Client: The target is bacterial dihydropteroate synthase: MFQLSLPRGRSLDLSNPQIMGIVNTTPDSFSDGGKNYKNDSAVINALSLLDEGATILDIGGESTRPGASDVALQEELDRVIPVIKGIRAHSDCVISIDTSKAEVMKQAILAGADIINDVRALREDGCLTVAAEFPNVPICLMHMQGQPRTMQHDPQYDHLINDIKHFFDERIEACEQAGISRARLIIDPGFGFGKSLQHNFELLGQFNQFADFNMPVLAGLSRKSMFGMLLNRDTNERLPASLAGALLCVQQGAHILRVHDVRETNDVLQVWSAANHGVTK

The starting minibinder is: MSPEERLRKRKEEVINEMRFAIIKKFEILRPQLPYDDREKLQQRFRRLADEASELNENIDKTSLEELREKFEELKEELRRIAEEVARR

The two are predicted to dock like this:
Amino acid sequence: MFQLSLPRGRSLDLSNPQIMGIVNTTPDSFSDGGKNYKNDSAVINALSLLDEGATILDIGGESTRPGASDVALQEELDRVIPVIKGIRAHSDCVISIDTSKAEVMKQAILAGADIINDVRALREDGCLTVAAEFPNVPICLMHMQGQPRTMQHDPQYDHLINDIKHFFDERIEACEQAGISRARLIIDPGFGFGKSLQHNFELLGQFNQFADFNMPVLAGLSRKSMFGMLLNRDTNERLPASLAGALLCVQQGAHILRVHDVRETNDVLQVWSAANHGVTK
Amino acid sequence: MSPEERLRKRKEEVINEMRFAIIKKFEILRPQLPYDDREKLQQRFRRLADEASELNENIDKTSLEELREKFEELKEELRRIAEEVARR
Repeated sequence: MFQLSLPRGRSLDLSNPQIMGIVNTTPDSFSDGGKNYKNDSAVINALSLLDEGATILDIGGESTRPGASDVALQEELDRVIPVIKGIRAHSDCVISIDTSKAEVMKQAILAGADIINDVRALREDGCLTVAAEFPNVPICLMHMQGQPRTMQHDPQYDHLINDIKHFFDERIEACEQAGISRARLIIDPGFGFGKSLQHNFELLGQFNQFADFNMPVLAGLSRKSMFGMLLNRDTNERLPASLAGALLCVQQGAHILRVHDVRETNDVLQVWSAANHGVTK
Repeated sequence: MSPEERLRKRKEEVINEMRFAIIKKFEILRPQLPYDDREKLQQRFRRLADEASELNENIDKTSLEELREKFEELKEELRRIAEEVARR
């Protein structure tokens, strides 16, 4: 099974599915620039996710949801670097930096991050170079939007799964040409990123197709709009659907589940493990 | 570095010690509680962290002596919380 090398001689064991807990660092109504008080609350929240069963904490300073505003470099740094440092001061847990900016990747790694999680798959300027400079840092490459199409609406694919696989072939090749070993890579098919409702459920039903890469596969569908559109549910009402989606991905070989609801997802993984490997106590 | 910059640095050090103590105590105490009780502890510690951040925002208006007094008050509050947890 997979075992990823991490900084400072550590490793991440993906022999069984692992939980990546989403840590929210977005500002509240008082957040007027680089003050640190929200950052300590984010650290407290992040550390609580470890107790709930997360093995990876995913730290991001820019929303990747459709319609989210772009965030300036210094503002993104101010949101994420103190949180990473705060977590690292209290724990040697695995920290993932969710960013597409090369400078954020670099400063986050120097601050104690272990994994790059890039929804743009290292396509932004300088990202391949930075990823190559830190050889003990795994990288998650996410698929987002594969085809030319009209500007606003319907994402277009010739064949959804094959188009996503072609994208990963291209991004893996780009990484290798930049001196980044294939052994460092994780792939994420990118639920909700440039995909219609039908595309997202086709992706879910065929998630096992990504096992062909012989790489760790990440599933990130927690609370996403595909469930709201299917079930007419607001974000806070999507927990049962999110758990069902996570289980379907685990049954199809997902190695990492990126979720908001860590304790509940950990319960699902324990049940799945007991059913597949027997009860261990 | 000017005397005023040195004083500000000293104030920042006290505030950073307060922030570290808050998070460290939370880490020590939370596993000692059942899951149902941990959310209240988490909320209480978020309020403490927010108070420490407010001191940082008002750092020029607060003397070093006042900050040290607030740190002693915080240490006592953290001790009281630890006693409450231990009685559970």

Consultant: All structures and binding effects discussed here are computed, not measured.

Client: True or false: F20M makes the design a weaker binder.

Consultant: True, it is predicted to weaken. Binder Phe20, in helix 1, rests against target His90, whereas the methionine mutant has no reliable modelled placement. A flat ring probably suits the histidine better than a flexible chain.

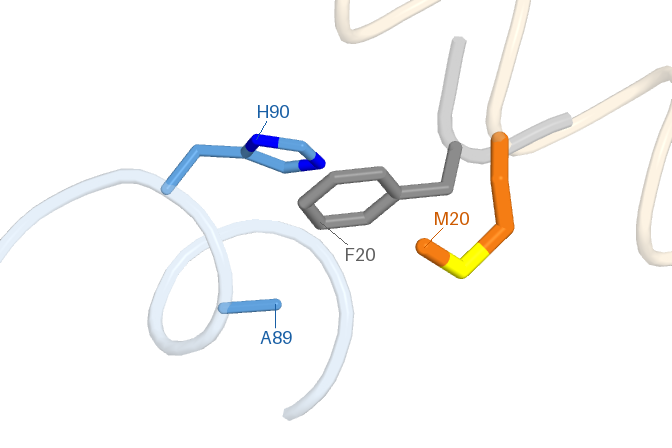
F20M beside target Ala89 and His90, with the old side chain gray, the new one orange and target residues blue. These views use one predicted model apiece and draw its polar contacts as dashes; the discussion ignores those that don't recur across predictions.

Client: Pick the word for the R30K mutant's binding: stronger or weaker?

Consultant: Weaker, by prediction. Binder Arg30, in helix 1, hydrogen-bonds to the backbone of target Leu47 and touches Asp51. Lysine leaves the docking uncertain, suggesting that positive charge alone is insufficient.

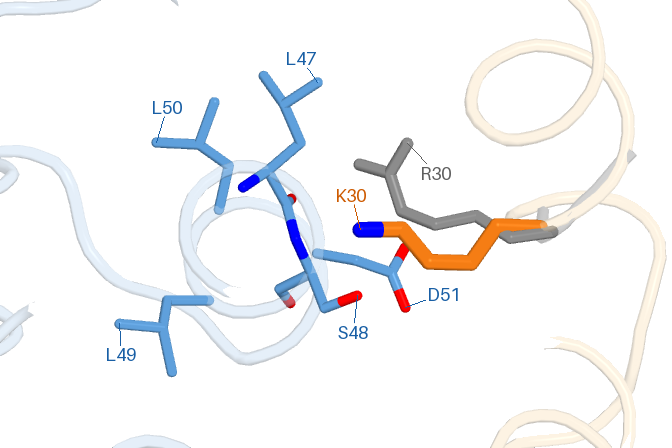
R30K overlaid on the earlier design's pose, near target Leu47, Ser48 and Asp51.

Client: What would you expect A49L to do to binding, if anything?

Consultant: Probably weaken it. Binder Ala49, in helix 2, sits against target Asp40. No convincing complex emerges with leucine, which may be too bulky here.

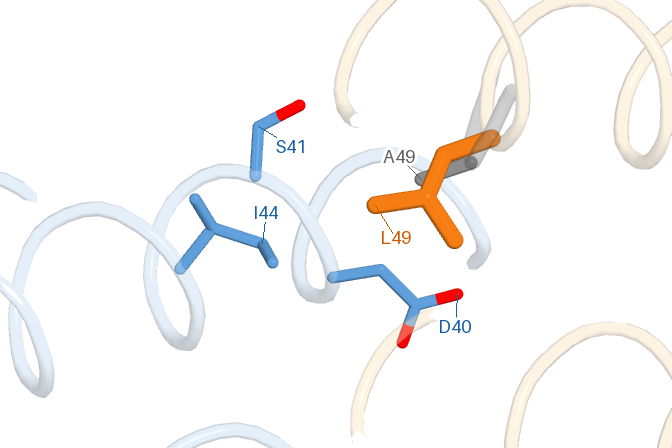
A49L with target Asp40, Ser41 and Ile44.

Client: Would the design bind better or worse after R30V?

Consultant: Worse, as modelled, with no dependable binding position. Valine cannot make arginine's hydrogen bond to the target backbone. Together with the lysine mutant, this suggests a need for arginine's reach and hydrogen-bonding tip.

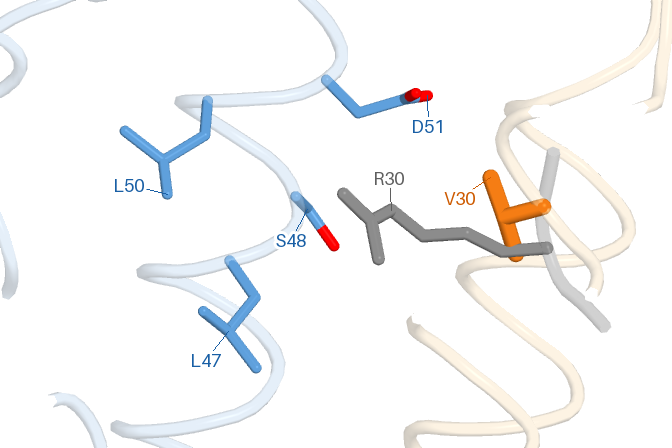
R30V with target Leu47, Ser48 and Asp51.

Client: True or false: R19Q weakens binding.

Consultant: True, according to the prediction. Binder Arg19, in helix 1, lies against target Asp40 and forms a salt bridge with it. The mutant's placement is uncertain, plausibly because neutral glutamine cannot preserve that charge pair.

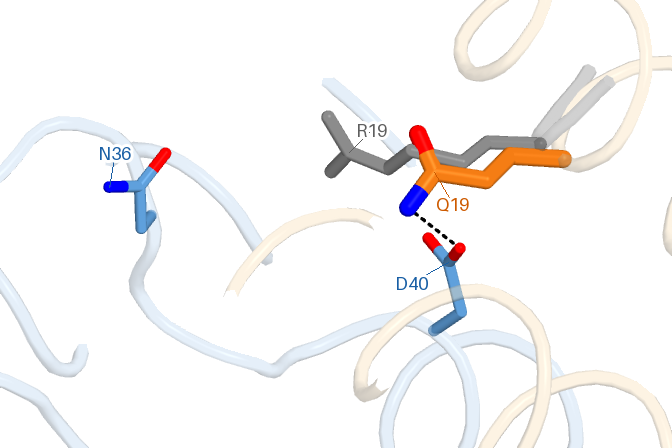
R19Q with target Asn36 and Asp40.

Client: Is binding stronger or weaker with F26V?

Consultant: The computed binding is weaker. Binder Phe26, in helix 1, covers target Ile44, and the mutant cannot be placed with confidence. Valine is also hydrophobic, but is probably too short to cover that surface.

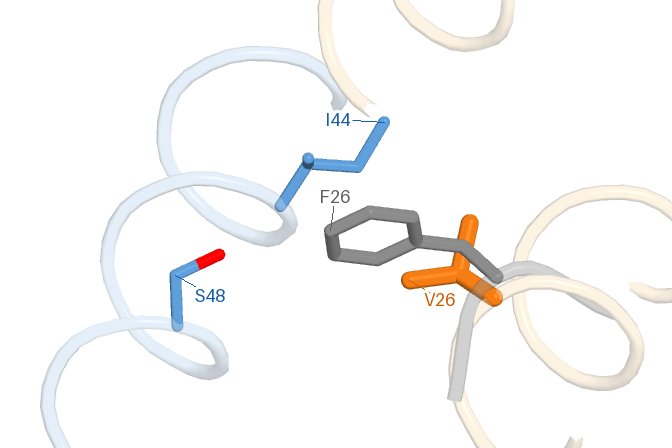
F26V overlaid on the earlier design's pose, near target Ile44 and Ser48.

Client: What effect, if any, do you expect from R38Y?

Consultant: Probably weaker binding. Binder Arg38, in helix 2, forms a salt bridge with target Asp51. Tyrosine removes the charge, which may explain why no clear binding arrangement appears. The starting sequence remains the working design.

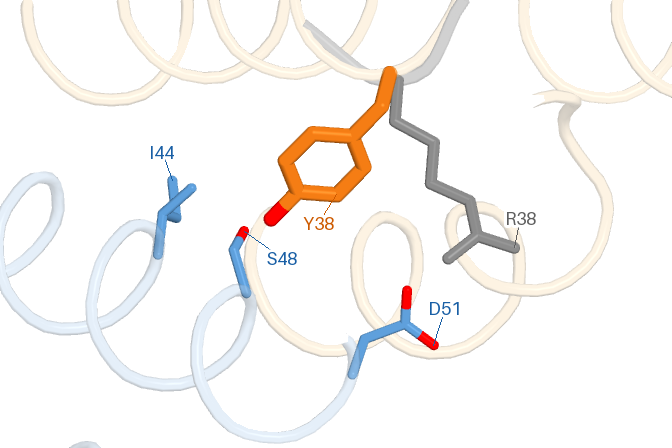
R38Y overlaid on the earlier design's pose, near target Ile44, Ser48 and Asp51.

Client: Would it bind better or worse after S53Y?

Consultant: Neither; predicted binding is similar. Binder Ser53, in helix 2, only grazes target Asn36, Tyr37 and Lys38. Tyrosine settles against Tyr37 without evident benefit, so serine stays.

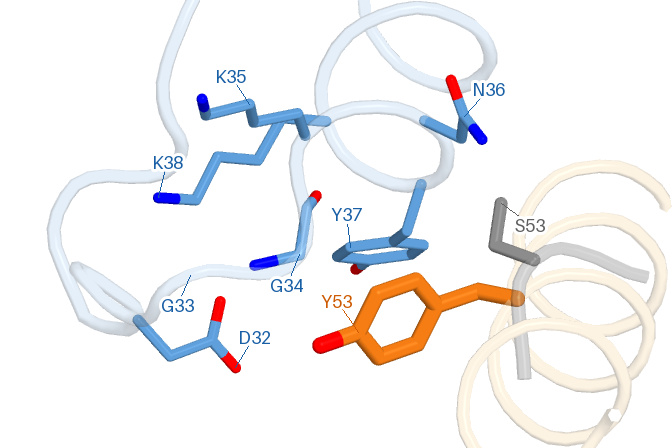
S53Y with target residues including Asn36, Tyr37 and Lys38.

Client: True or false: R46L makes it a weaker binder.

Consultant: False, it is predicted to become stronger. Binder Arg46, in helix 2, hydrogen-bonds to target Asn45; leucine instead nestles against Ser41 and Ile44. Covering the nonpolar isoleucine likely outweighs a hydrogen bond for which water competes. R46L enters the working design.

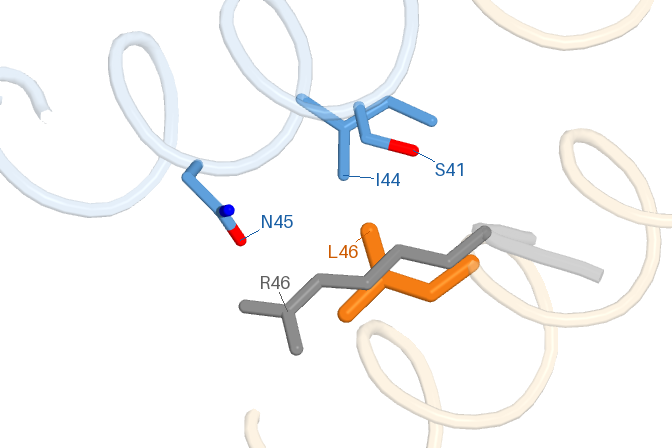
R46L with target Ser41, Ile44 and Asn45.

Client: Which word fits the Q42K mutant: stronger or weaker?

Consultant: Neither; modelled binding is about equal. Binder Gln42, in helix 2, hydrogen-bonds to target Asn45 and Ser48, while lysine simply leans on Ser48. Those bonds seem replaceable, but the working design keeps glutamine.

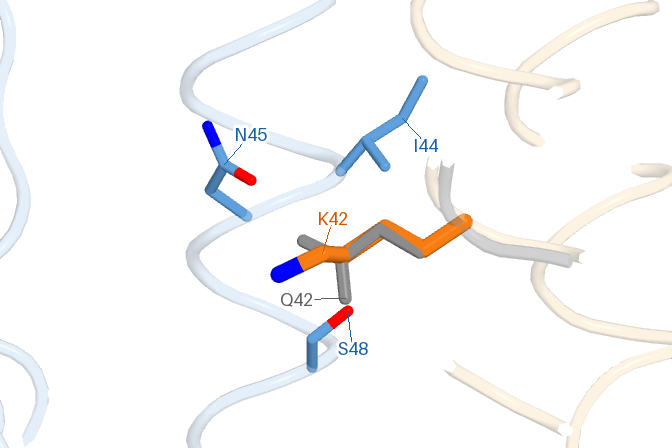
Q42K with target Ile44, Asn45 and Ser48.

Client: What would you expect D50Q to do to binding strength?

Consultant: I expect a large increase. In the working design, Asp50 of helix 2 scarcely reaches target Ser41, whereas glutamine lies against Tyr37. Binder Ala49 also meets Tyr37, and binder Ser53 gains a hydrogen bond to the backbone of target Gly33. Binder Arg19 gains one to target Asn36 while losing its packing against Asp40. A longer, neutral side chain may fit the aromatic ring better and let its neighbours settle. D50Q is carried forward with R46L.

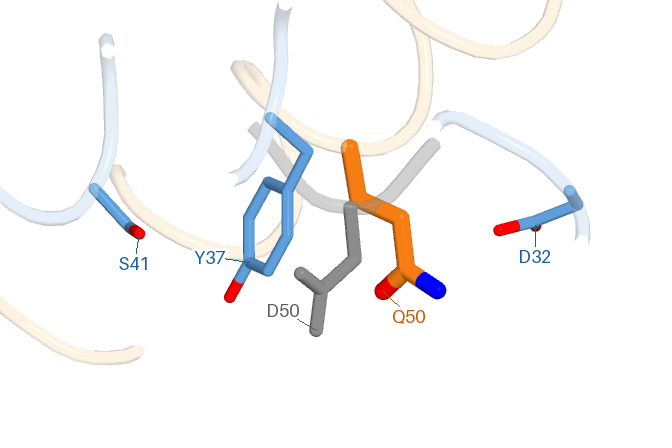
D50Q with target Asp32, Tyr37 and Ser41.

Client: Would it bind better or worse after E27K?

Consultant: Far better, the prediction says. Binder Glu27, in helix 1, only brushes target Leu47 and His90; lysine packs against both and against Ser91. Its long hydrocarbon stem probably suits that patch, and its positive charge may complement this acidic face of the target. E27K joins the working design.

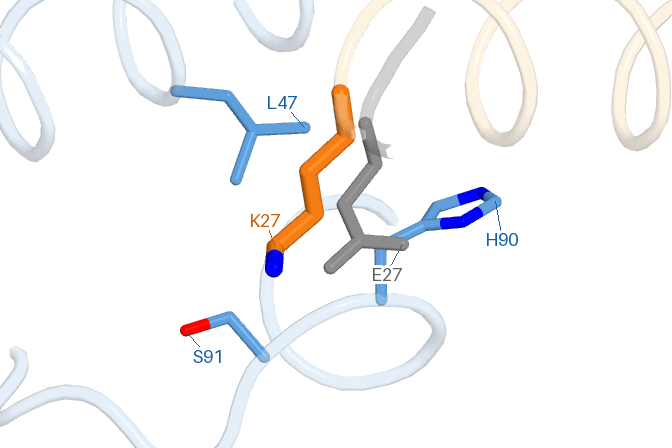
E27K with target Leu47, His90 and Ser91.

Client: True or false: R19L weakens binding.

Consultant: True, and the predicted loss is large. Binder Arg19 touches and hydrogen-bonds to target Asn36 and forms a salt bridge with Asp40; leucine merely rests against Asp40. Binder Ser53 also loses its packing with target Asn36, although binder Gln42 gains a hydrogen bond to target Ser48. As with R19Q, the missing charge pair is a likely cause.

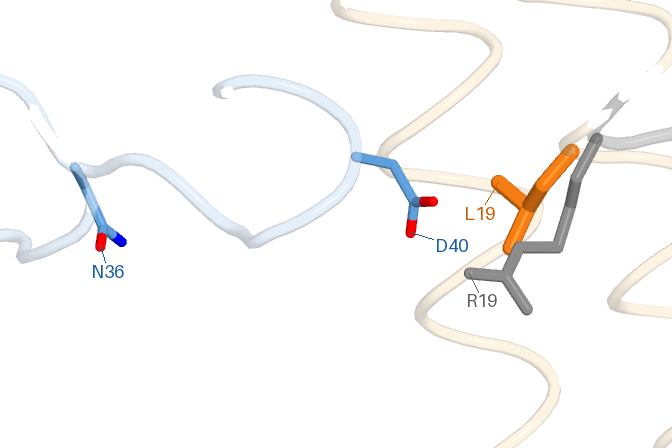
R19L with target Asn36 and Asp40.

Client: Pick one for Q42F: stronger or weaker?

Consultant: Weaker, as computed. Binder Gln42 now touches target Ile44 and hydrogen-bonds to Asn45; phenylalanine touches both without that bond. Binder Phe20 gains contact with target Ala89, and binder Lys27 trades target Ser91 for a hydrogen bond to the His90 backbone. Since Q42K loses the Asn45 bond without evident cost, the ring's bulk may be responsible, but the contacts do not settle it.

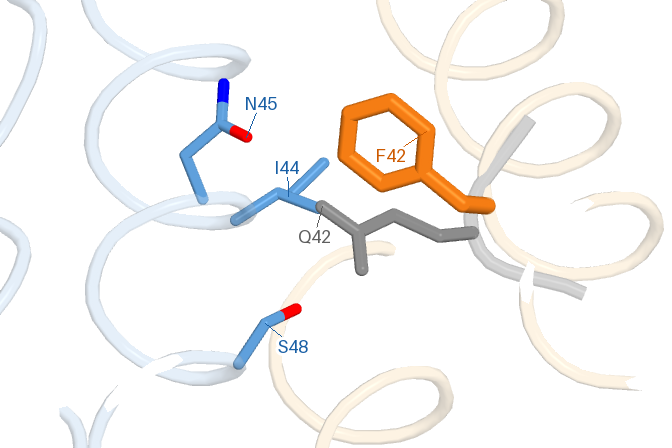
Q42F with target Ile44, Asn45 and Ser48.

Client: What, if anything, do you expect Y35D to do to binding?

Consultant: Probably nothing. Binder Tyr35, in helix 2, lies against target Arg263, and aspartate substitutes a salt bridge. The two modelled interactions appear comparable, and tyrosine stays.

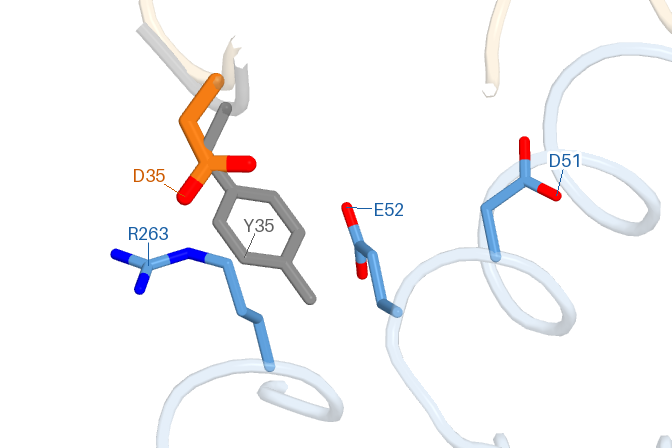
Y35D with target Asp51, Glu52 and Arg263.

Client: Would it bind better or worse after K27A?

Consultant: Worse, by prediction. Binder Lys27 spans target Leu47, His90 and Ser91, while alanine hardly reaches Leu47. Binder Arg30 gains contact with target Leu47 but loses a salt bridge to Glu52. Target Ser48 loses contact with binder Phe26 and gains a hydrogen bond from binder Gln42. Lysine thus seems to contribute something beyond the removal of glutamate's negative charge.

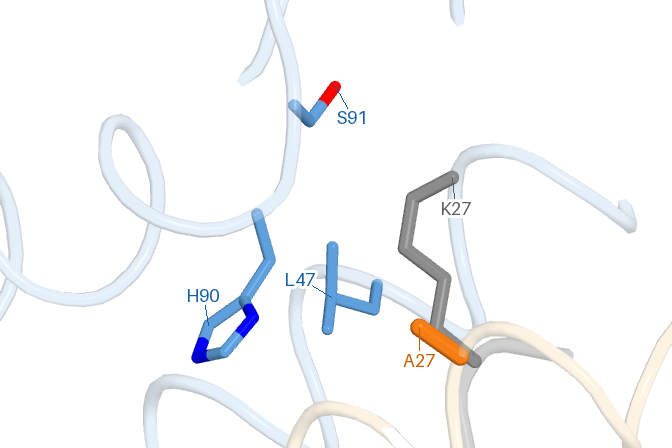
K27A with target Leu47, His90 and Ser91.

Client: Which design ranks highest overall?

Consultant: The E27K/R46L/D50Q mutant, with a confidently modelled interface and far better predicted binding than the start: MSPEERLRKRKEEVINEMRFAIIKKFKILRPQLPYDDREKLQQRFLRLAQEASELNENIDKTSLEELREKFEELKEELRRIAEEVARR

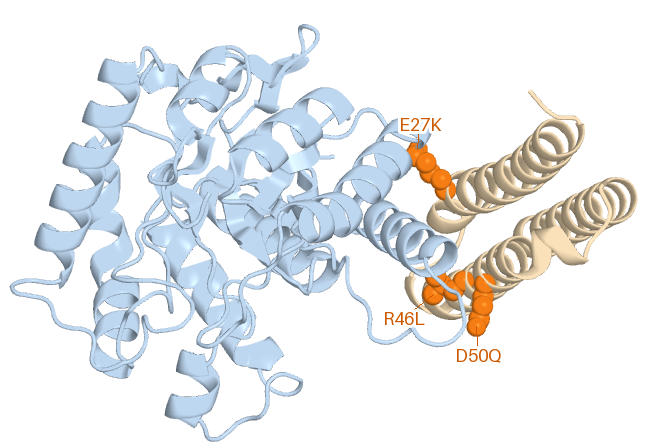
The whole final complex, with the target pale blue, the binder pale orange and side chains that differ from the start as orange spheres.

Client: What does this target want from a binder?

Consultant: The predictions favor a hydrophobic centre: binder Ile23, Phe26 and Leu46 around target Ile44, and binder Phe20 against target His90. Ile23 is supported by its contacts alone, since no mutant changes it.

Around that centre they favor long, positive side chains: binder Arg19 for target Asn36 and Asp40, binder Lys27 for target Leu47, His90 and Ser91, and binder Arg30 for target Ser48, Asp51 and Glu52. Arginine also outranks tyrosine at binder position 38 in the starting design, though it is not among the final contacts. Against target Tyr37, they favor a small Ala49 and a neutral Gln50 on the binder.

Binder positions 35 and 53 tolerate the alternatives tried, and 42 accepts lysine. The predictions argue against acidic residues at 27 and 50, alanine at 27, added bulk at 49, phenylalanine at 42, and replacing the arginines at 19 and 30 or the aromatic rings at 20 and 26.